Fitting a minibinder to a response regulator receiver domain

The surface this binder covers is a patch of helix and strand, where hydrophobic side chains lie among charged ones. It belongs to a response regulator receiver domain-containing protein from Pseudomonadaceae.

Target sequence: MNKILLIDDDEDILVELQESMMLLGFVCRCASNAKLALIELDRNPDIALIISDLRMPDQSGLRLLQILNERYTEGHRIPIIITSGHADMDDVITLFRNGAADFLPKPIHYEHLVEQLKRFFPEHQMG

Starting binder sequence: MSKAERLRELLEKYIGENQREEMKKEIKELIGDVISEETLEEYVEVVYDVQKNGVSEIAKKILIAAIVAKFRQAQ

Folding the sequences together gives this model.
């Protein structure tokens, strides 16, 4: 069973995202920062998608992208969607150059989340 | 119409199409005297990769706005 890792230092956002994912039939893990996210990845090899906030207190979503690019070889890379409450224009270009799978501005609308999940899990039955 | 506005129109034209070399040529003709070859390649690569990989429509719009804003900053 494929799992989704949700990373955000805002607990209310994590709860909202997790509820949306459960309604769509996905099992989620949550992390409030990059360090905890890496622990979740180590413990859960069935994580198949990461949705991460860009701005976290310790490390940015950009730094997480770079760490995971070094950690995983091509063909085993987990797609990472970056979310942000305020788009920094320079960050968006850099995120895509570093292999971000997508970018979603906050607030994350349910329709946009469904579109992403269909892209990465086309055989999953939503619902 | 400013070069930045023309750049936005070019990027909007090409982000839905698989025409990397034509996009590079037109961007270079429009702003090649203002940006480095390295920057030109950066814009072309990121737009092409995003289009090729099926990125969301909202992310495409945000990316175009980011490139245009960066170009305006360089003027």
């Amino acid at each position: 069973m494929n799992k989704i890792l949700l990373i955000d230092d805002d607990e209310d956002i994590l709860v909202e995202l997790q509820e949306s994912m459960m309604l769509l039939g996905f099992v989620c893990r949550c992390a409030s920062n990059a360090k905890l996210a890496l622990i979740e990845l180590d413990r859960n090899p069935d994580i198949a998608l990461i949705i991460s906030d860009l701005r976290m207190p310790d490390q940015s979503g950009l730094r997480l992208l770079q760490i995971l690019n070094e950690r995983y070889t091509e063909g085993h890379r987990i797609p990472i969607i970056i979310t942000s409450g305020h788009a920094d224009m320079d960050d968006v270009i850099t995120l895509f150059r570093n292999g971000a799978a997508d970018f979603l501005p906050k607030p994350i609308h349910y329709e946009h989340l469904v579109e992403q999940l269909k892209r990465f899990f086309p055989e999953h039955q939503m619902g | 119409m400013s070069k930045a506005e023309r750049l936005r129109e070019l990027l909007e034209k090409y982000i839905g199409e698989n025409q990397r070399e034509e996009m590079k040529k037109e961007i270079k003709e429009l702003i090649g005297d203002v940006i480095s070859e390295e920057t030109l390649e950066e814009y072309v690569e990121v737009v092409y990769d995003v289009q090729k990989n099926g990125v969301s429509e909202i992310a495409k719009k945000i990316l175009i706005a980011a490139i245009v804003a960066k170009f305006r900053q360089a003027q």

All structures here are predicted, and each mutation's effect is inferred by computation rather than measured.

The 75-residue binder meets the target with helix 3, helix 4 and the loop between them. Helix 3 lies against target I93, F96 and R97, the loop hydrogen-bonds to target D102, and helix 4 covers target V92, I93, F96, F103 and P105. Each variant is made from the incumbent, the best design so far, and compared with it.

The first variant changes I to T at position 58 and L to A at position 63, both in helix 4. Once they are introduced, the predicted interaction weakens sharply. I58 rests on target P105 and L63 on target V92 and I93, whereas the variant cannot be placed reliably. Lost hydrophobic surface is a likely cause, though either mutation could be responsible.

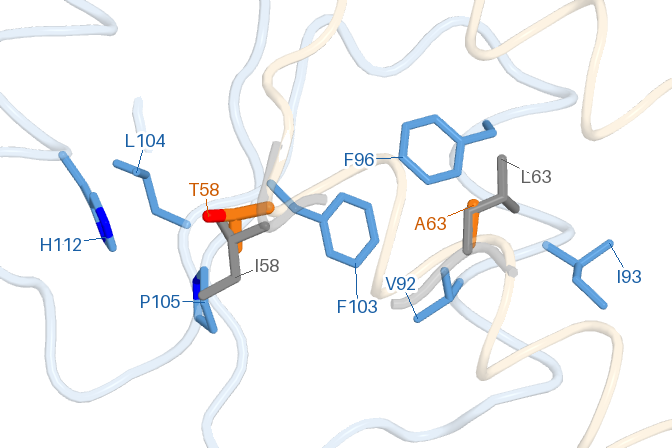
L to A at position 63 and I to T at position 58 near target V92, I93 and P105, with old side chains gray, new ones orange and target residues blue. Throughout, dashed lines are the polar contacts of just the one model drawn; some don't hold up in repeat predictions, and the text doesn't count them.

Relative to the incumbent, I to K at position 67 makes a far poorer predicted binder. This helix 4 isoleucine touches target I93, and with lysine no dependable binding arrangement emerges. A charge probably sits badly against that nonpolar side chain.

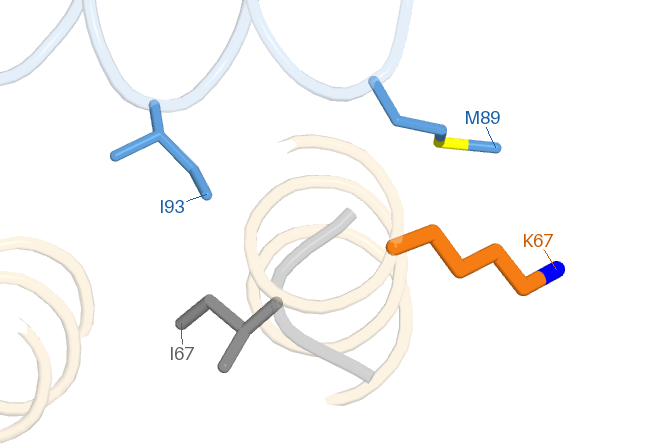
I to K at position 67, overlaid on the incumbent's pose beside target M89 and I93.

With G to Q at position 54 and S to P at position 56, the modelled complex seems much more loosely bound. In the original loop, G54 grazes target R119 and S56 hydrogen-bonds to target D102. The variant's placement is uncertain. Proline lacks serine's hydroxyl and backbone NH, and replacing glycine may also strain the turn.

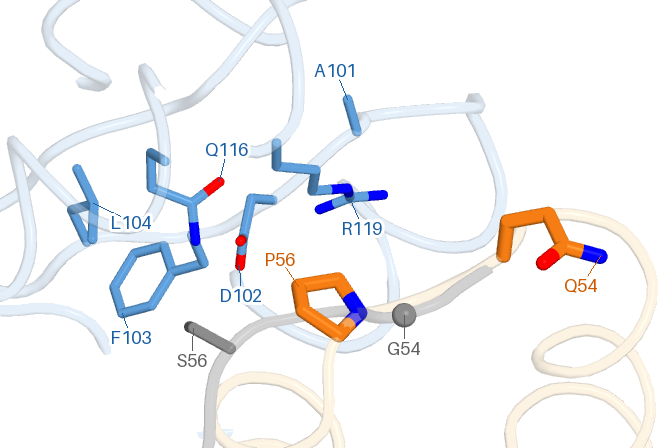
S to P at position 56 and G to Q at position 54, near target D102 and R119.

Within helix 4, changing A to L at position 59 greatly decreases predicted affinity. Alanine touches target F96, and leucine also reaches target D102 and F103. Other contacts appear too, but binder N53 loses its backbone hydrogen bond to target R119, while binder V55 and L63 leave target D102 and V92 respectively. The extra bulk may push its neighbors out of place.

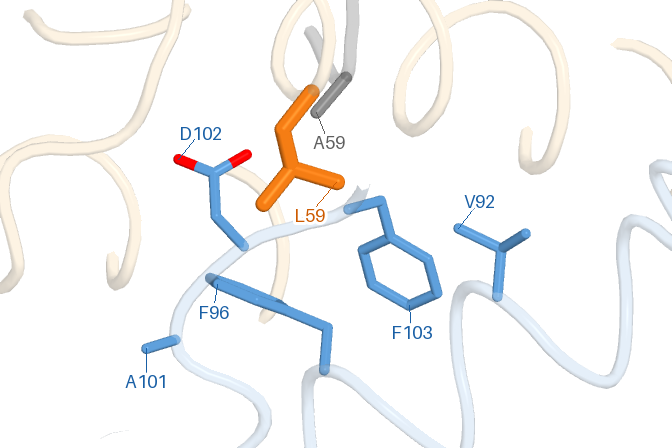
A to L at position 59, with target F96, D102 and F103.

Once V to R at position 55 and I to Y at position 62 are introduced, the computed interaction weakens. In the loop, arginine keeps valine's contacts with target F96 and D102 and hydrogen-bonds to the backbone of target A100 and A101, but sits near the positive target R119. In helix 4, tyrosine trades target V92 for M89 while keeping F103 and P105. Binder N53 again loses its hydrogen bond. Charge repulsion or a poorly fitting ring could outweigh the gains.

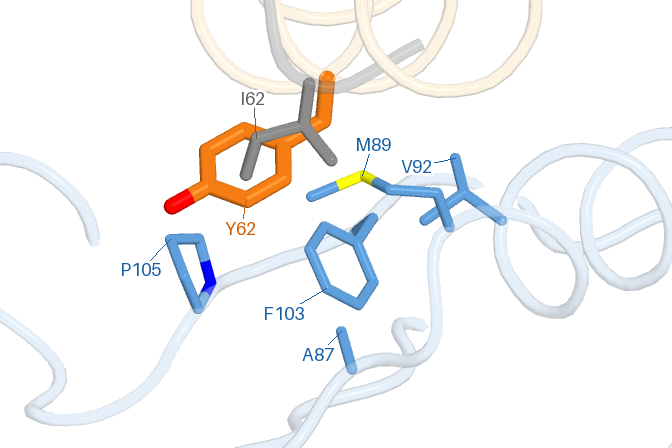
I to Y at position 62, among target M89, V92, F103 and P105.

Against the incumbent, I to T at position 58 with A to R at position 59 is predicted to bind far worse. The original residues touch target P105 and F96, and the variant has no convincing fit. As with leucine, crowding at 59 is plausible, although threonine may contribute.

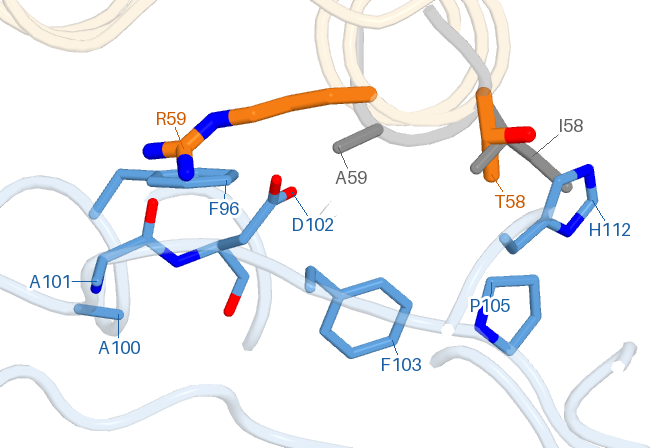
A to R at position 59 and I to T at position 58, overlaid on the incumbent's pose near target F96, D102 and P105.

With A to M at position 65, the modelled complex seems about as tightly bound. This helix 4 alanine has no consistent partner, and methionine only brushes target M89, while binder L63 loses target V92. The position appears peripheral, and the mutation is not kept.

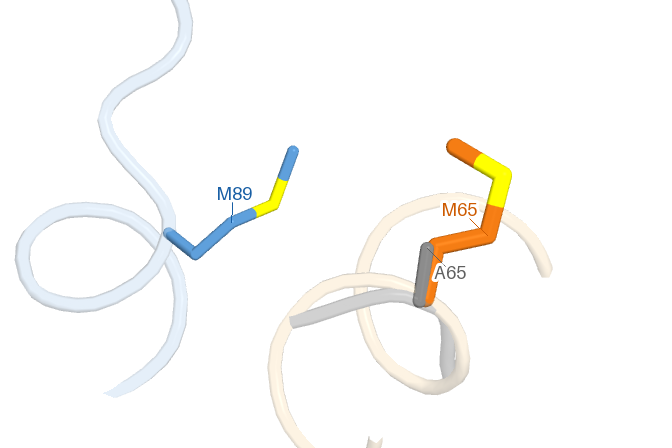
A to M at position 65, beside target M89.

Within helix 4, changing I to T at position 67 and A to F at position 69 sharply lowers expected affinity. Threonine retains little of isoleucine's contact with target I93, and neither residue at 69 steadily engages the target. The binder shifts, pulling its V46 off target F96 and R97 and its V55 off target D102. Together with the lysine result, this suggests that 67 needs a nonpolar side chain, though phenylalanine may share the blame.

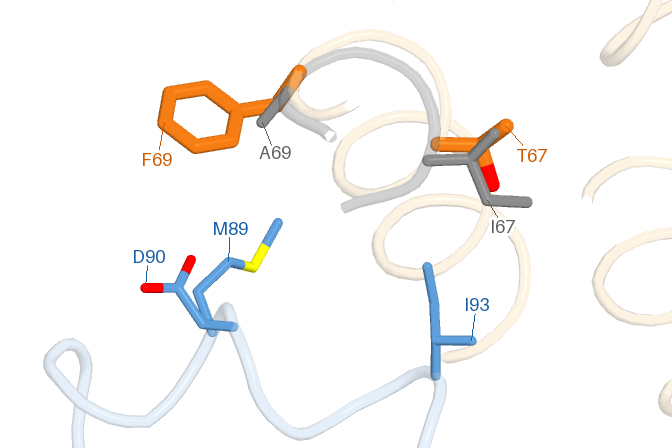
A to F at position 69 and I to T at position 67, with target M89, D90 and I93.

Once E to T at position 17 and A to N at position 65 are introduced, the predicted interaction weakens greatly. Loop position 17 has no lasting target contact before or after, and asparagine just grazes target M89. Binder L63 and A66 gain contacts with target F96 and V92 respectively, while binder N53 loses its bond to target R119. These small changes do not readily explain so large a drop.

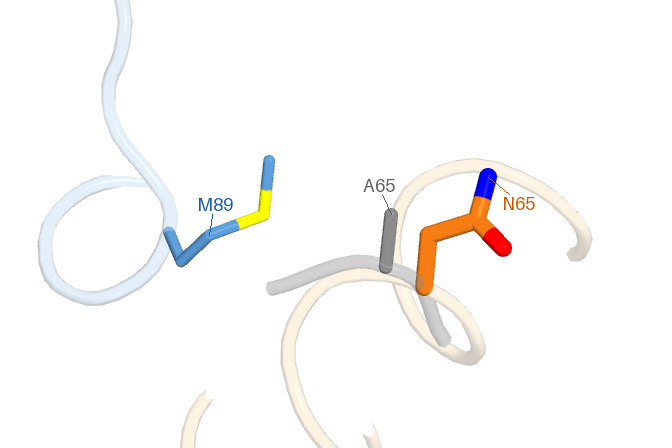
A to N at position 65, beside target M89.

Relative to the incumbent, V to I at position 46 gives a much poorer predicted binder. Valine in helix 3 sits against target F96 and R97. Isoleucine keeps R97 but exchanges F96 for I93, and binder L63 loses target V92. Even one extra carbon seems to upset the fit here.

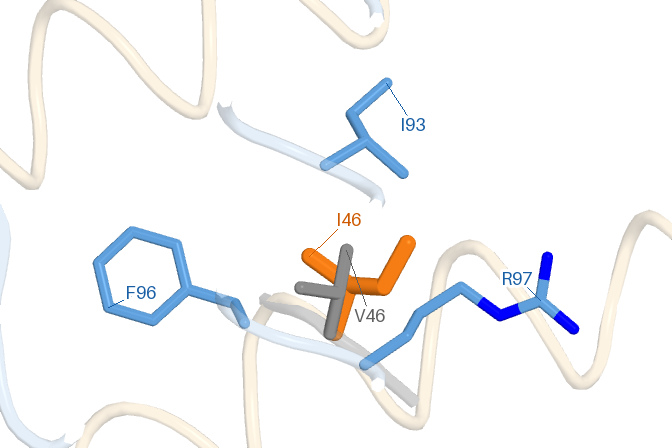
V to I at position 46, with target I93, F96 and R97.

With G to L at position 54 and S to D at position 56, the computed complex seems far looser. The incumbent's loop meets target R119 and D102, but the variant has no trustworthy placement. Aspartate may repel target D102 where serine bonds to it, and losing glycine may again distort the turn.

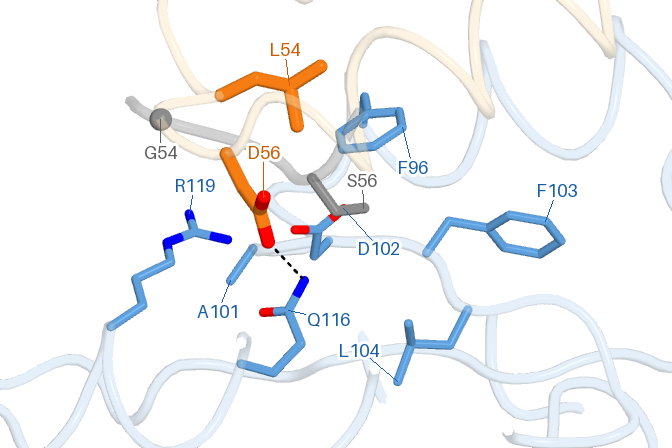
S to D at position 56 and G to L at position 54, near target D102 and R119.

Within the binder, changing L to E at position 63 steeply decreases predicted affinity. Leucine covers target V92 and I93, and with glutamate no reliable complex emerges. Burying a carboxylate against those nonpolar residues is probably costly.

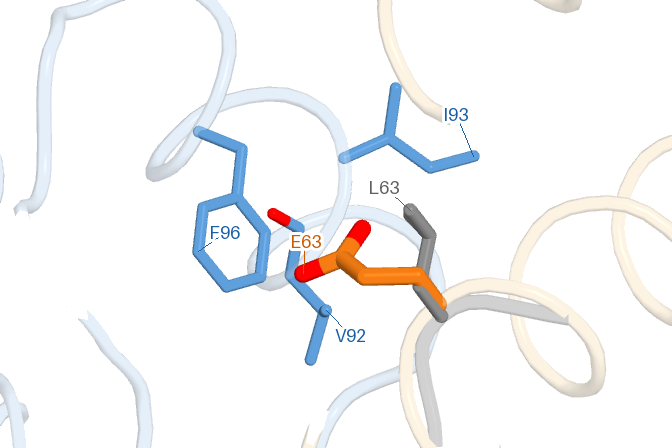
L to E at position 63, overlaid on the incumbent's pose beside target V92, I93 and F96.

Once A to L at position 59 and L to I at position 63 are introduced, the modelled interaction weakens severely. The original pair touches target V92, I93 and F96, while the new contacts are too uncertain to read. Leucine at 59 is already unfavorable alone, and reshaping its neighbor does not rescue it.

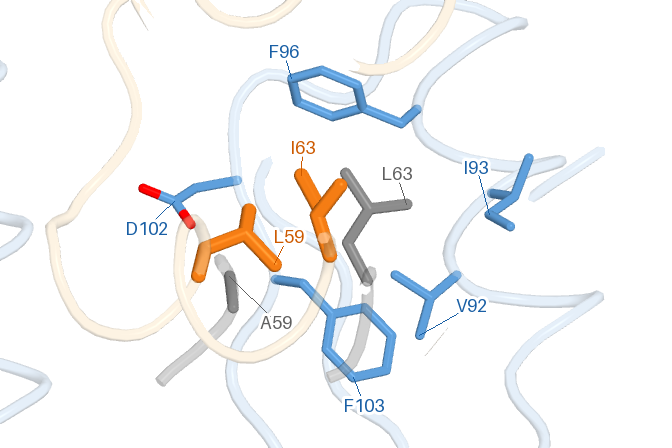
A to L at position 59 and L to I at position 63, with target V92, I93 and F96.

Relative to the incumbent, K to G at position 70 makes a roughly equivalent predicted binder. This helix 4 lysine only skims target D90 and I93. Glycine gives up those contacts, while binder Y43 gains one with target I93. The lysine appears dispensable here, and the starting design remains the incumbent.

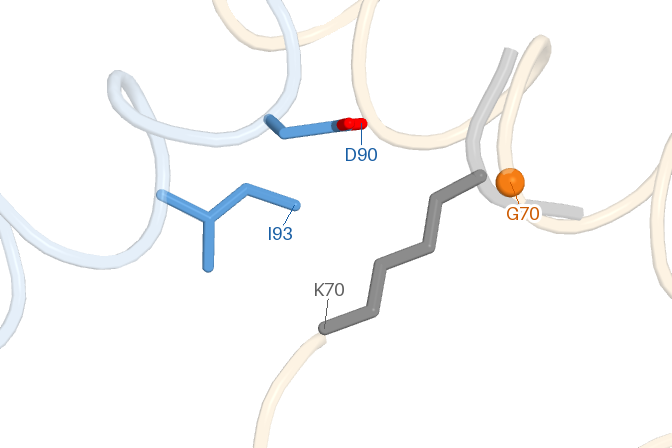
K to G at position 70, near target D90 and I93.

With A to G at position 59, the modelled complex seems more tightly bound. Where alanine presses on target F96, glycine lightly touches target F96, D102 and F103. Binder L63 moves from target V92 to F96, and binder A66 picks up target V92. Glycine usually destabilizes helices, but removing the methyl group may let this one settle against the target, consistent with the poor showing of larger residues. This variant becomes the incumbent.

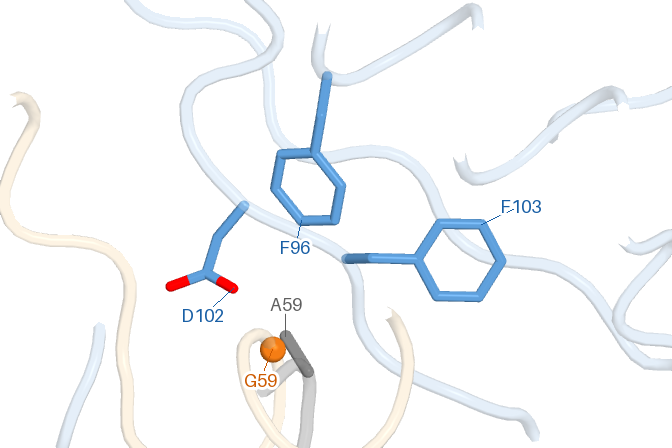
A to G at position 59, with target F96, D102 and F103.

Within this new incumbent, changing E to D at position 37 and I to L at position 58 increases predicted affinity. Position 37 in helix 3 has no steady target partner either way, and leucine touches target P105 and H112 just as the incumbent's isoleucine does. Elsewhere, binder D49 gains a salt bridge with target R97. That bridge or leucine's shape may help, but neither mutation can be credited alone. Both are kept.

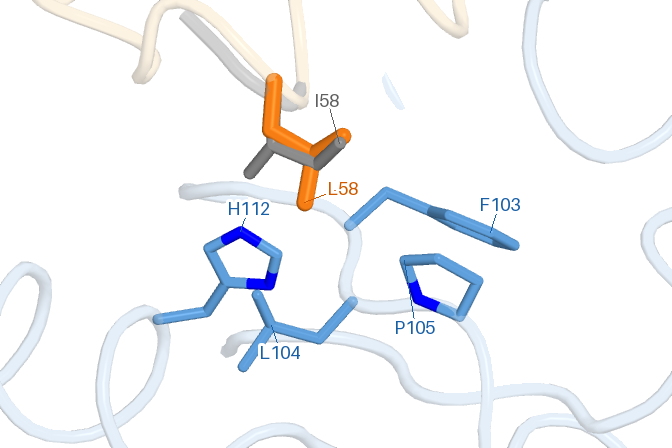
I to L at position 58, near target P105 and H112.

The best design overall therefore carries E to D at position 37, I to L at position 58 and A to G at position 59. Its interface is confidently modelled, and it is predicted to bind far better than the start.

Final binder sequence: MSKAERLRELLEKYIGENQREEMKKEIKELIGDVISDETLEEYVEVVYDVQKNGVSELGKKILIAAIVAKFRQAQ

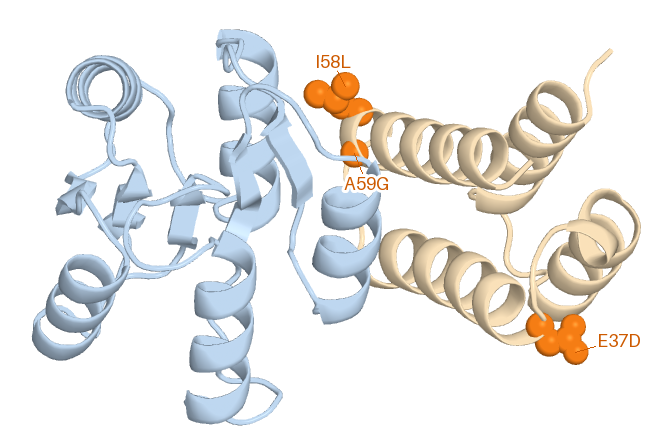
The final complex, with the target pale blue, the binder pale orange and side chains that differ from the start as orange spheres.

For this target, the predictions favor a closely fitted hydrophobic center. Binder V46, V50, V55 and L63 surround target F96, binder L63 and I67 cover target I93, and binder L58 and I62 meet target P105. Position 59 does best with glycine, and position 46 prefers valine to isoleucine.

Around that center, they favor a loop that keeps G54 and S56, which hydrogen-bond to target R119 and D102 in the final model, where binder E45 and D49 also pair with target R97. They disfavor bulk at 59 and charge at 63 or 67. The paired mutations suggest, less firmly, avoiding like charges beside target D102 and R119.